# Mutating a nanobody against a SiaC family protein

Target, a SiaC family regulatory phosphoprotein domain-containing protein from Salinivirgaceae: MSIYIHEPTSDLPSITLDSRTGTFEIGGTSFPEDAHEFFKPVLEWIDEFMEDPLDELCLCFKLTYYNTSSSKIIHTIFEKFEELYDKGYAITIEWYHDAEDEDMYESGLAYKERIDIPFEIIEM

Starting binder, a nanobody (VHH): QVQLQESGGGLVQPGGSLRLSCAASGSIVSLYMMGWYRQPPGKQREWVATILSSGRLYYADSVKGRFAISRDNAKNTVYLQMNDLKPEDTAVYYCNAVRKGTKSWGQGTQVTVSS

Predicted structure:
């Protein structure tokens, strides 16, 4: 079993990944100088999870802002979980946005349009 | 492997309703996820609605508020209640079910919304 936790800063997101409880949560602001380096532990956690997945997992995104390099990582995360979903694991996605944050709402719609996993956009 | 059979499709006028059924060959209590997809004419298959074993529900934005997914464990059946149907809802509707590492699909049922 593995757990990965990152405490948020003004520029970096909160991350809680726990394969024991089925927790996958990323929130806050994502503005890393090197998104690939910053998210490497997250991608490694996902690869380990995929070797022995839980029966179900909800991917919860509670971002208030993210830059273009983070957007590419989010797409990579979704591609990995689409592979697992296609194999018959119960993967779902929840994309949260503040009530007045139309940009984050539209960002969620853009991902939802491209992704075959059950995907809900949720107003906080 | 669970076998799935859809029924309840047909021709309906805009604004009308249909109830689709997806009957499983065995118990659905152990299935983690069941859902509905549709393939409109000339388009790729798209997701419609999902129900988890926990009872959690997920809907595509285009159907939210008009469609309702439900399950009846005693009948081993999942339903899709479709209200306020529109021409763009015309598609072949497929049921699916997920058990760990295994995904099962039905044969599909045609829904046509036309005056």
């Amino acid at each position: 079993m593995s757990i990965y936790i990152h405490e948020p800063t003004s520029d970096l997101p909160s991350i809680t990944l726990d394969s024991r409880t089925g927790t996958f949560e990323i929130g806050g602001t994502s503005f890393p100088e090197d998104a690939h380096e910053f998210f490497k532990p997250v991608l490694e956690w996902i690869d380990e999870f995929m070797e022995d997945p839980l029966d179900e997992l909800c991917l919860c995104f509670k971002l208030t802002y993210y830059n273009t390099s983070s957007s590419k990582i989010i797409h990579t995360i979704f591609e990995k979980f689409e592979e697992l979903y296609d194999k018959g694991y119960a993967i779902t996605i929840e994309w949260y946005h503040d009530a007045e944050d139309e940009d984050m709402y539209e960002s969620g719609l853009a991902y939802k349009e491209r992704i075959d996993i059950p995907f809900e956009i949720i107003e906080m | 492997q669970v076998q799935l059979q859809e029924s309840g499709g047909g021709l309906v006028q805009p604004g009308g309703s249909l109830r689709l059924s997806c009957a499983a060959s065995g118990s659905i209590v152990s299935l983690y996820m069941m859902g509905w997809y549709r393939q409109p004419p000339g388009k790729q298959r798209e997701w419609v609605a999902t129900i988890l074993s926990s009872g959690r529900l997920y809907y595509a934005d285009s159907v939210k508020g008009r469609f309702a997914i439900s399950r009846d464990n005693a009948k081993n059946t999942v339903y899709l209640q479709m209200n306020d149907l529109k021409p763009e809802d015309t598609a072949v509707y497929y049921c699916n079910a997920v058990r760990k590492g295994t995904k099962s699909w039905g044969q599909g049922t045609q829904v046509t919304v036309s005056s």

All structures and binding outcomes here were computed, not measured. Numbering is sequential along each chain and follows no antibody scheme.

The modelled site spanned target strands and neighbouring helices and loops. Target Tyr85, Ala90, Pro118 and Phe119 offered nonpolar surface, while Asp55, Glu94 and Glu120 supplied negative charge. The binder met them with all three CDR loops and framework residues such as Tyr37 and Trp47. Each mutant was made from, and compared with, the best design so far.

## 1. Y58F, G101D, T102V

Introducing Y58F, G101D and T102V sharply lowered predicted affinity. Binder Tyr58 had hydrogen-bonded to target Thr92 and Glu94, and Gly101 had made a backbone hydrogen bond with target Gly88. Phenylalanine lacks the hydroxyl and aspartate restricts the backbone, but the mutant could not be placed reliably, leaving the cause open.

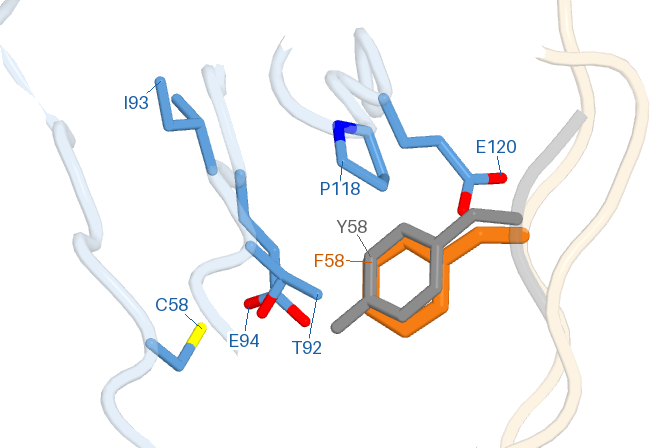
Y58F near target Thr92 and Glu94, with the old side chain gray, the new one orange and target residues blue. Each close-up shows one of several predicted models, with close polar atoms joined by dashes; only those that persist from model to model count as bonds in the text.

## 2. Y58F, N96D, V98Y

According to the prediction, the Y58F, N96D, V98Y mutant bound far worse than the starting design. In CDR3, Val98 had rested against target Gly88, Tyr89 and Ala90, while Asn96 had grazed target Tyr85. No dependable complex emerged. Crowding, added charge or the missing hydroxyl could each have contributed.

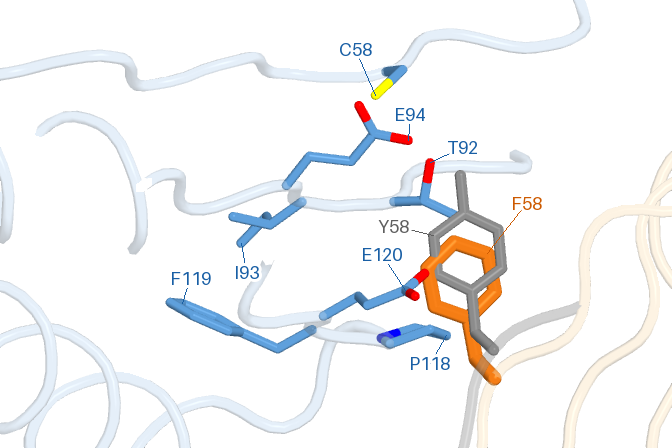
Y58F beside target Thr92, Glu94, Pro118 and Glu120.

## 3. T50G

Owing to T50G, the modelled complex weakened. Thr50, in CDR2, had leaned on target Pro118. Glycine has no side chain to cover that ring and probably left a gap, although the new binding geometry was uncertain.

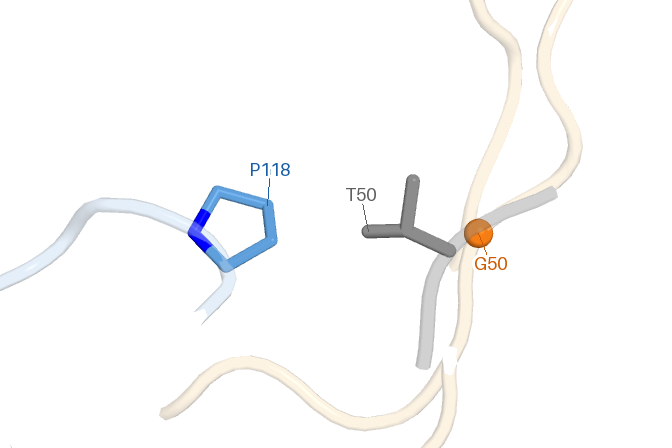
T50G beside target Pro118.

## 4. T50Q

The T50Q mutation compromised predicted affinity, and the model settled on no clear arrangement. Glutamine is longer and more polar than threonine. Together with the glycine result, this suggested that target Pro118 suited a compact neighbour.

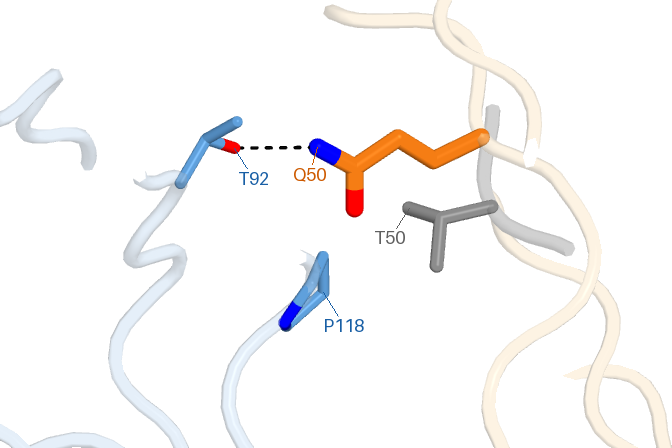
T50Q near target Thr92 and Pro118.

## 5. M33E

M33E was predicted to render the binder far less potent at binding. Met33, in CDR1, had lain across target Ala90 and Pro118. The new contacts were unresolved, but glutamate would plausibly match that nonpolar patch poorly, since burying a charge is costly.

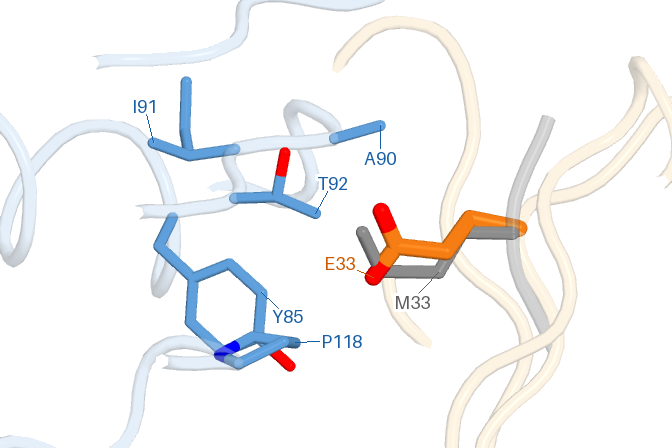
M33E near target Ala90 and Pro118.

## 6. M33I

Introducing M33I greatly lowered computed affinity and left no trustworthy pose. Isoleucine is nonpolar too, so hydrophobicity alone seemed insufficient. Reaching target Ala90 and Pro118 may have required methionine's flexible, unbranched chain.

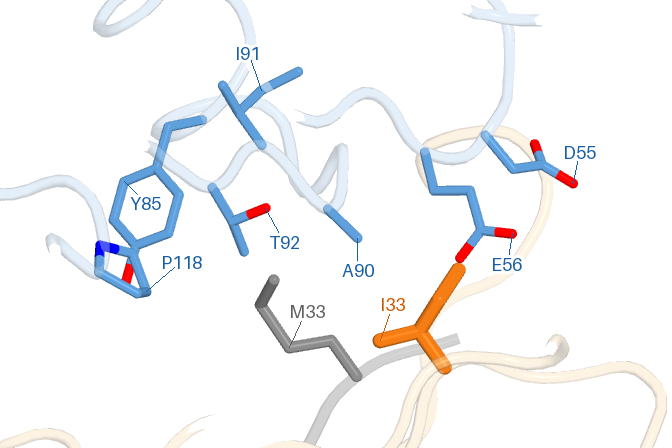
M33I near target Tyr85, Ala90 and Pro118.

## 7. L57I, Y59P, K103G

The L57I, Y59P, K103G mutant was predicted to bind far worse. Binder Leu57 and Tyr59 had only brushed the target, whereas Lys103 had contacted target Tyr85 and Gly88 and hydrogen-bonded to the Tyr85 backbone. With no reliable model, both the lost lysine and distortion of CDR2 by proline remained possible causes.

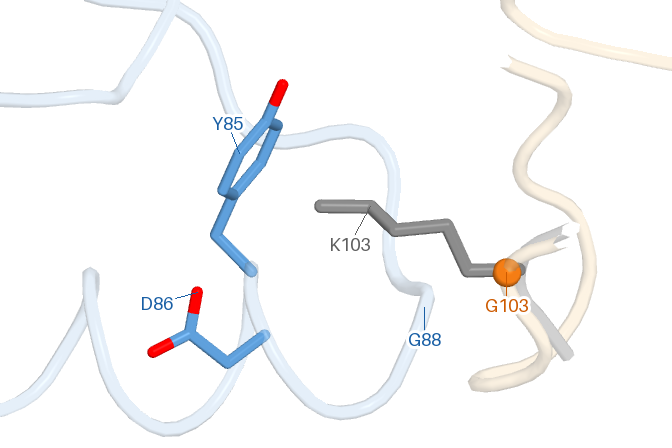
K103G laid onto the earlier design's pose, near target Tyr85, Asp86 and Gly88.

## 8. R56N, Y59D, T102I

With R56N, Y59D and T102I, the predicted complex weakened greatly. Binder Arg56 had formed salt bridges with target Glu94 and Glu120, while Tyr59 and Thr102 had been peripheral. A more negative CDR2 may have suited this acidic surface poorly, but no credible structure showed it.

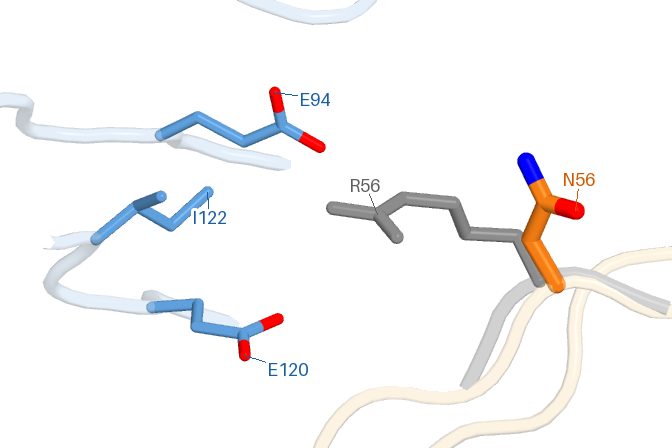
R56N laid onto the earlier design's pose, near target Glu94 and Glu120.

## 9. M33F, L52Y, R56H

The M33F, L52Y and R56H mutations severely compromised predicted affinity. Rings replaced binder Met33 at target Ala90 and Pro118, binder Leu52 at target Thr92, and the salt-bridging binder Arg56. Placement was uncertain, and added bulk could not be separated from lost charge. The starting design remained the best design so far.

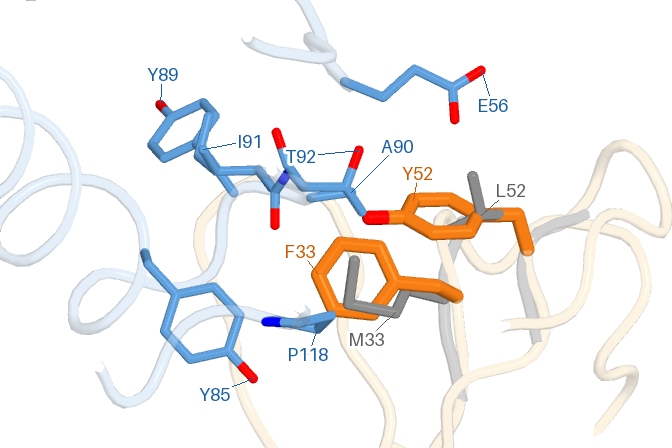
M33F and L52Y laid onto the earlier design's pose, near target Ala90, Thr92 and Pro118.

## 10. T102S

T102S was predicted to make binding far stronger, and was carried forward. Thr102, in CDR3, had only skimmed target Lys87 and Gly88, whereas Ser102 formed a backbone-to-backbone hydrogen bond with Lys87. Removing the methyl branch may have let the loop settle closer.

Elsewhere, binder Tyr37 gained packing against target Asp116, as did binder Lys64 against target Glu120. Binder Asp61 traded its salt bridge with target Lys112 for a hydrogen bond to target Tyr105, and binder Lys103 lost its bond to the target Tyr85 backbone.

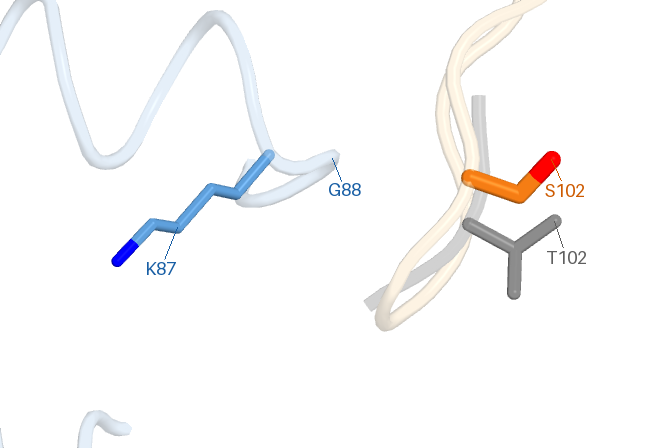
T102S beside target Lys87 and Gly88.

## 11. R56L

Introducing R56L raised predicted affinity, and the mutation joined T102S in the best design so far. Binder Arg56 had paired with target Glu94, yet Leu56 made no lasting contact, so local contacts did not explain the gain.

A shift in seating may have helped. Binder Tyr32 now touched target Ala90, binder Asp61 packed against target Tyr105, and the binder Tyr59 backbone hydrogen-bonded to target Glu120, although binder Lys100 left target Tyr89.

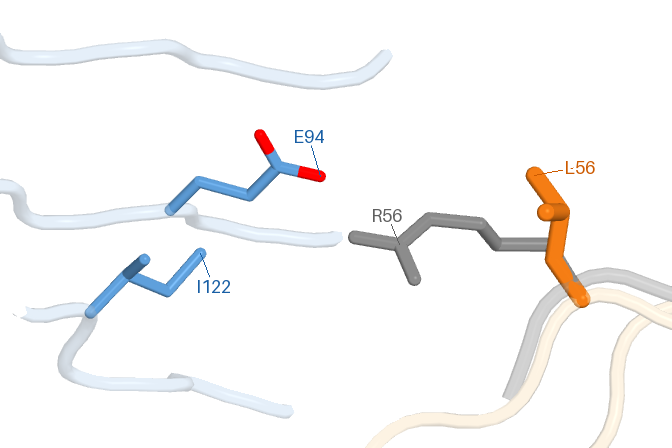
R56L near target Glu94 and Ile122.

## 12. L56R, Y58R, V98I

According to the prediction, the L56R, Y58R, V98I mutant bound far worse than the best design so far. Binder Arg58 formed salt bridges with target Glu94 and Glu120, but gave up tyrosine's packing against them and Thr92. Binder Arg56 merely grazed target Glu56, and binder Ile98 added contact with target Tyr85. Binder Tyr59, Asp61 and Lys64 also lost contacts. The new charge pairs apparently could not offset the other changes.

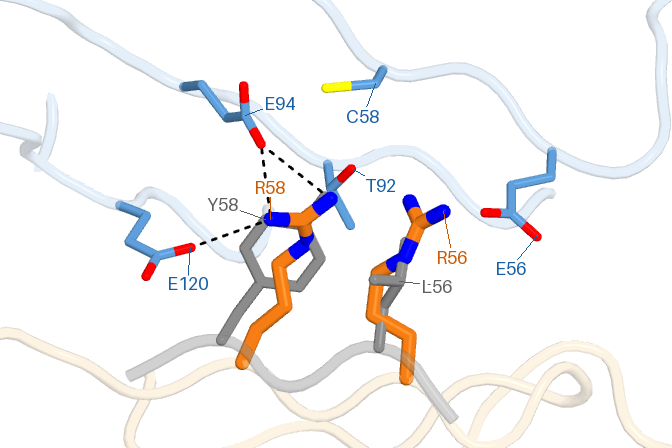
Y58R and L56R near target Glu56, Glu94 and Glu120.

## 13. Y58D

Owing to Y58D, the computed complex weakened severely and lost its defined pose. Binder Tyr58 had covered target Thr92, Glu94 and Glu120. Aspartate probably sacrificed that packing while repelling the glutamates.

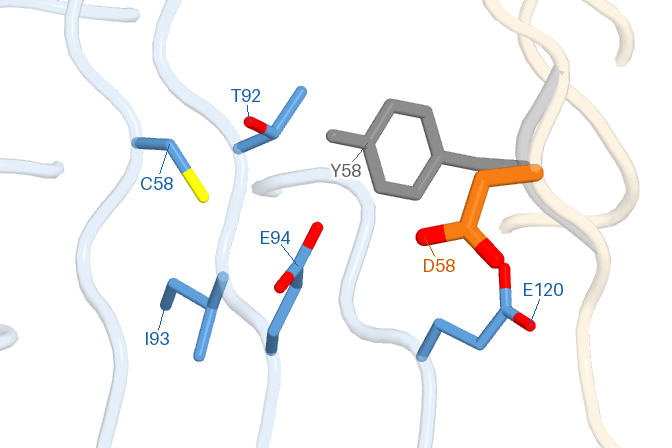
Y58D laid onto the earlier design's pose, near target Thr92, Glu94 and Glu120.

## 14. Y32K, L56R, K100R

The Y32K, L56R and K100R mutations boosted predicted affinity, and all were kept. In CDR1, Lys32 replaced tyrosine's hydrogen bond to target Asp55 with a salt bridge, and binder Arg56 paired again with target Glu94. In CDR3, Arg100 kept lysine's salt bridge to target Asp55 and added one to target Asp52. It also hydrogen-bonded to the target Pro53 backbone and lay against target Asp55 and Tyr89.

Arginine's broad guanidinium group seemed well suited to this acidic loop, though no mutation's share was isolated.

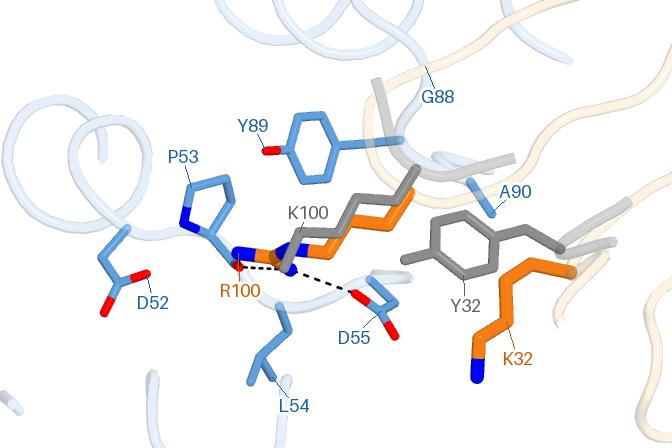
K100R and Y32K near target Asp52, Pro53, Asp55 and Tyr89.

## 15. R56S, Y58I, Y59L

R56S, Y58I and Y59L were predicted to leave the binder far less potent at binding. Binder Ile58 still touched target Thr92 and Glu120, but neither it nor Ser56 held target Glu94. Binder Leu59 lost the backbone bond to target Glu120. Binder Met33 also left target Pro118, and binder Asp61 switched from target Tyr105 to Lys112, suggesting disruption beyond CDR2.

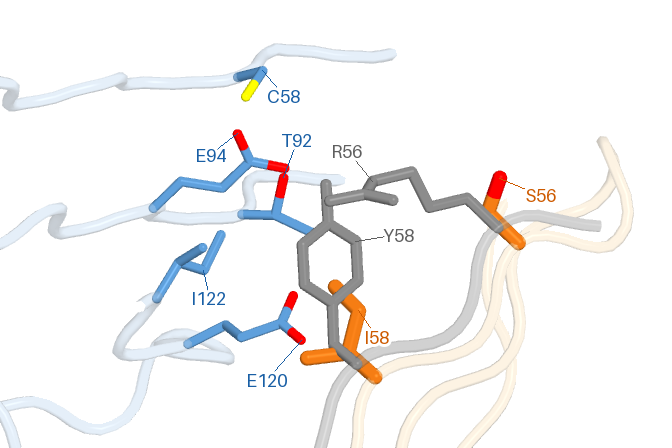
Y58I and R56S near target Thr92, Glu94 and Glu120.

## 16. M33V

Introducing M33V sharply lowered predicted affinity, with no convincing complex. Short, branched valine presumably could not span target Ala90 and Pro118 as methionine had, consistent with the isoleucine result.

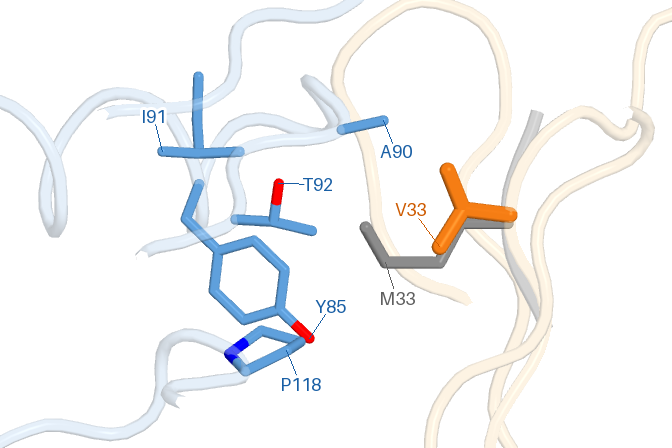
M33V laid onto the earlier design's pose, near target Ala90 and Pro118.

## 17. T50V

The T50V mutant was computed to bind worse than the best design so far. Binder Val50 kept threonine's contact with target Pro118, and binder Leu52 and Tyr58 gained packing. However, binder Tyr37 lost its hold on target Asp116, and the backbone bond of binder Tyr59 moved from target Glu120 to Lys112. Valine nearly matches threonine in shape, so the hydroxyl may have mattered as well as size.

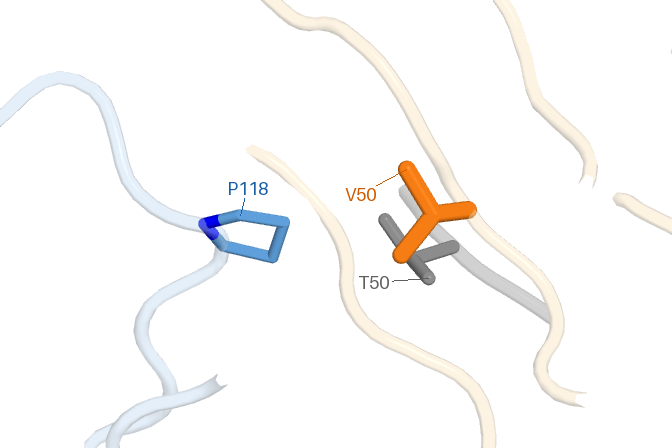
T50V beside target Pro118.

## The best design and what the target wants

Mutant 14 was the best overall and was predicted to bind far better than the start. With binder Arg56 restored, it differed by Y32K, K100R and T102S.

Final sequence: QVQLQESGGGLVQPGGSLRLSCAASGSIVSLKMMGWYRQPPGKQREWVATILSSGRLYYADSVKGRFAISRDNAKNTVYLQMNDLKPEDTAVYYCNAVRRGSKSWGQGTQVTVSS

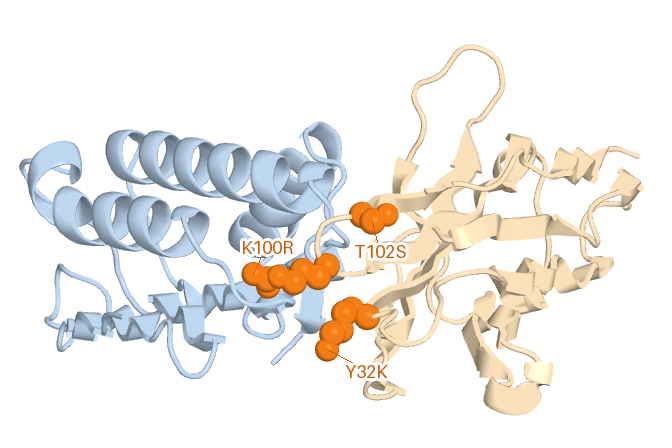
The final complex, with the target pale blue, the binder pale orange and side chains that differ from the start as orange spheres.

The predictions favored a closely fitted centre, with binder Met33, Trp47 and Thr50 around target Pro118. Position 33 did best with flexible, nonpolar methionine and position 50 with compact, hydroxyl-bearing threonine. Binder Tyr37 and Tyr58 combined aromatic packing with hydrogen bonds. Around this centre, the predictions favored positive Lys32 and Arg100 on the binder facing the target's acidic loop, and small Gly101 and Ser102 bonding to the target backbone. Binder Arg56 appeared less essential, since leucine had improved one design.

The predictions argued against charge or branching at binder position 33, against glycine, glutamine or valine at 50, and against negative charge at 58. Every mutant lacking binder Tyr58 was predicted to bind far worse, even with new salt bridges, although only Y58D tested that position alone.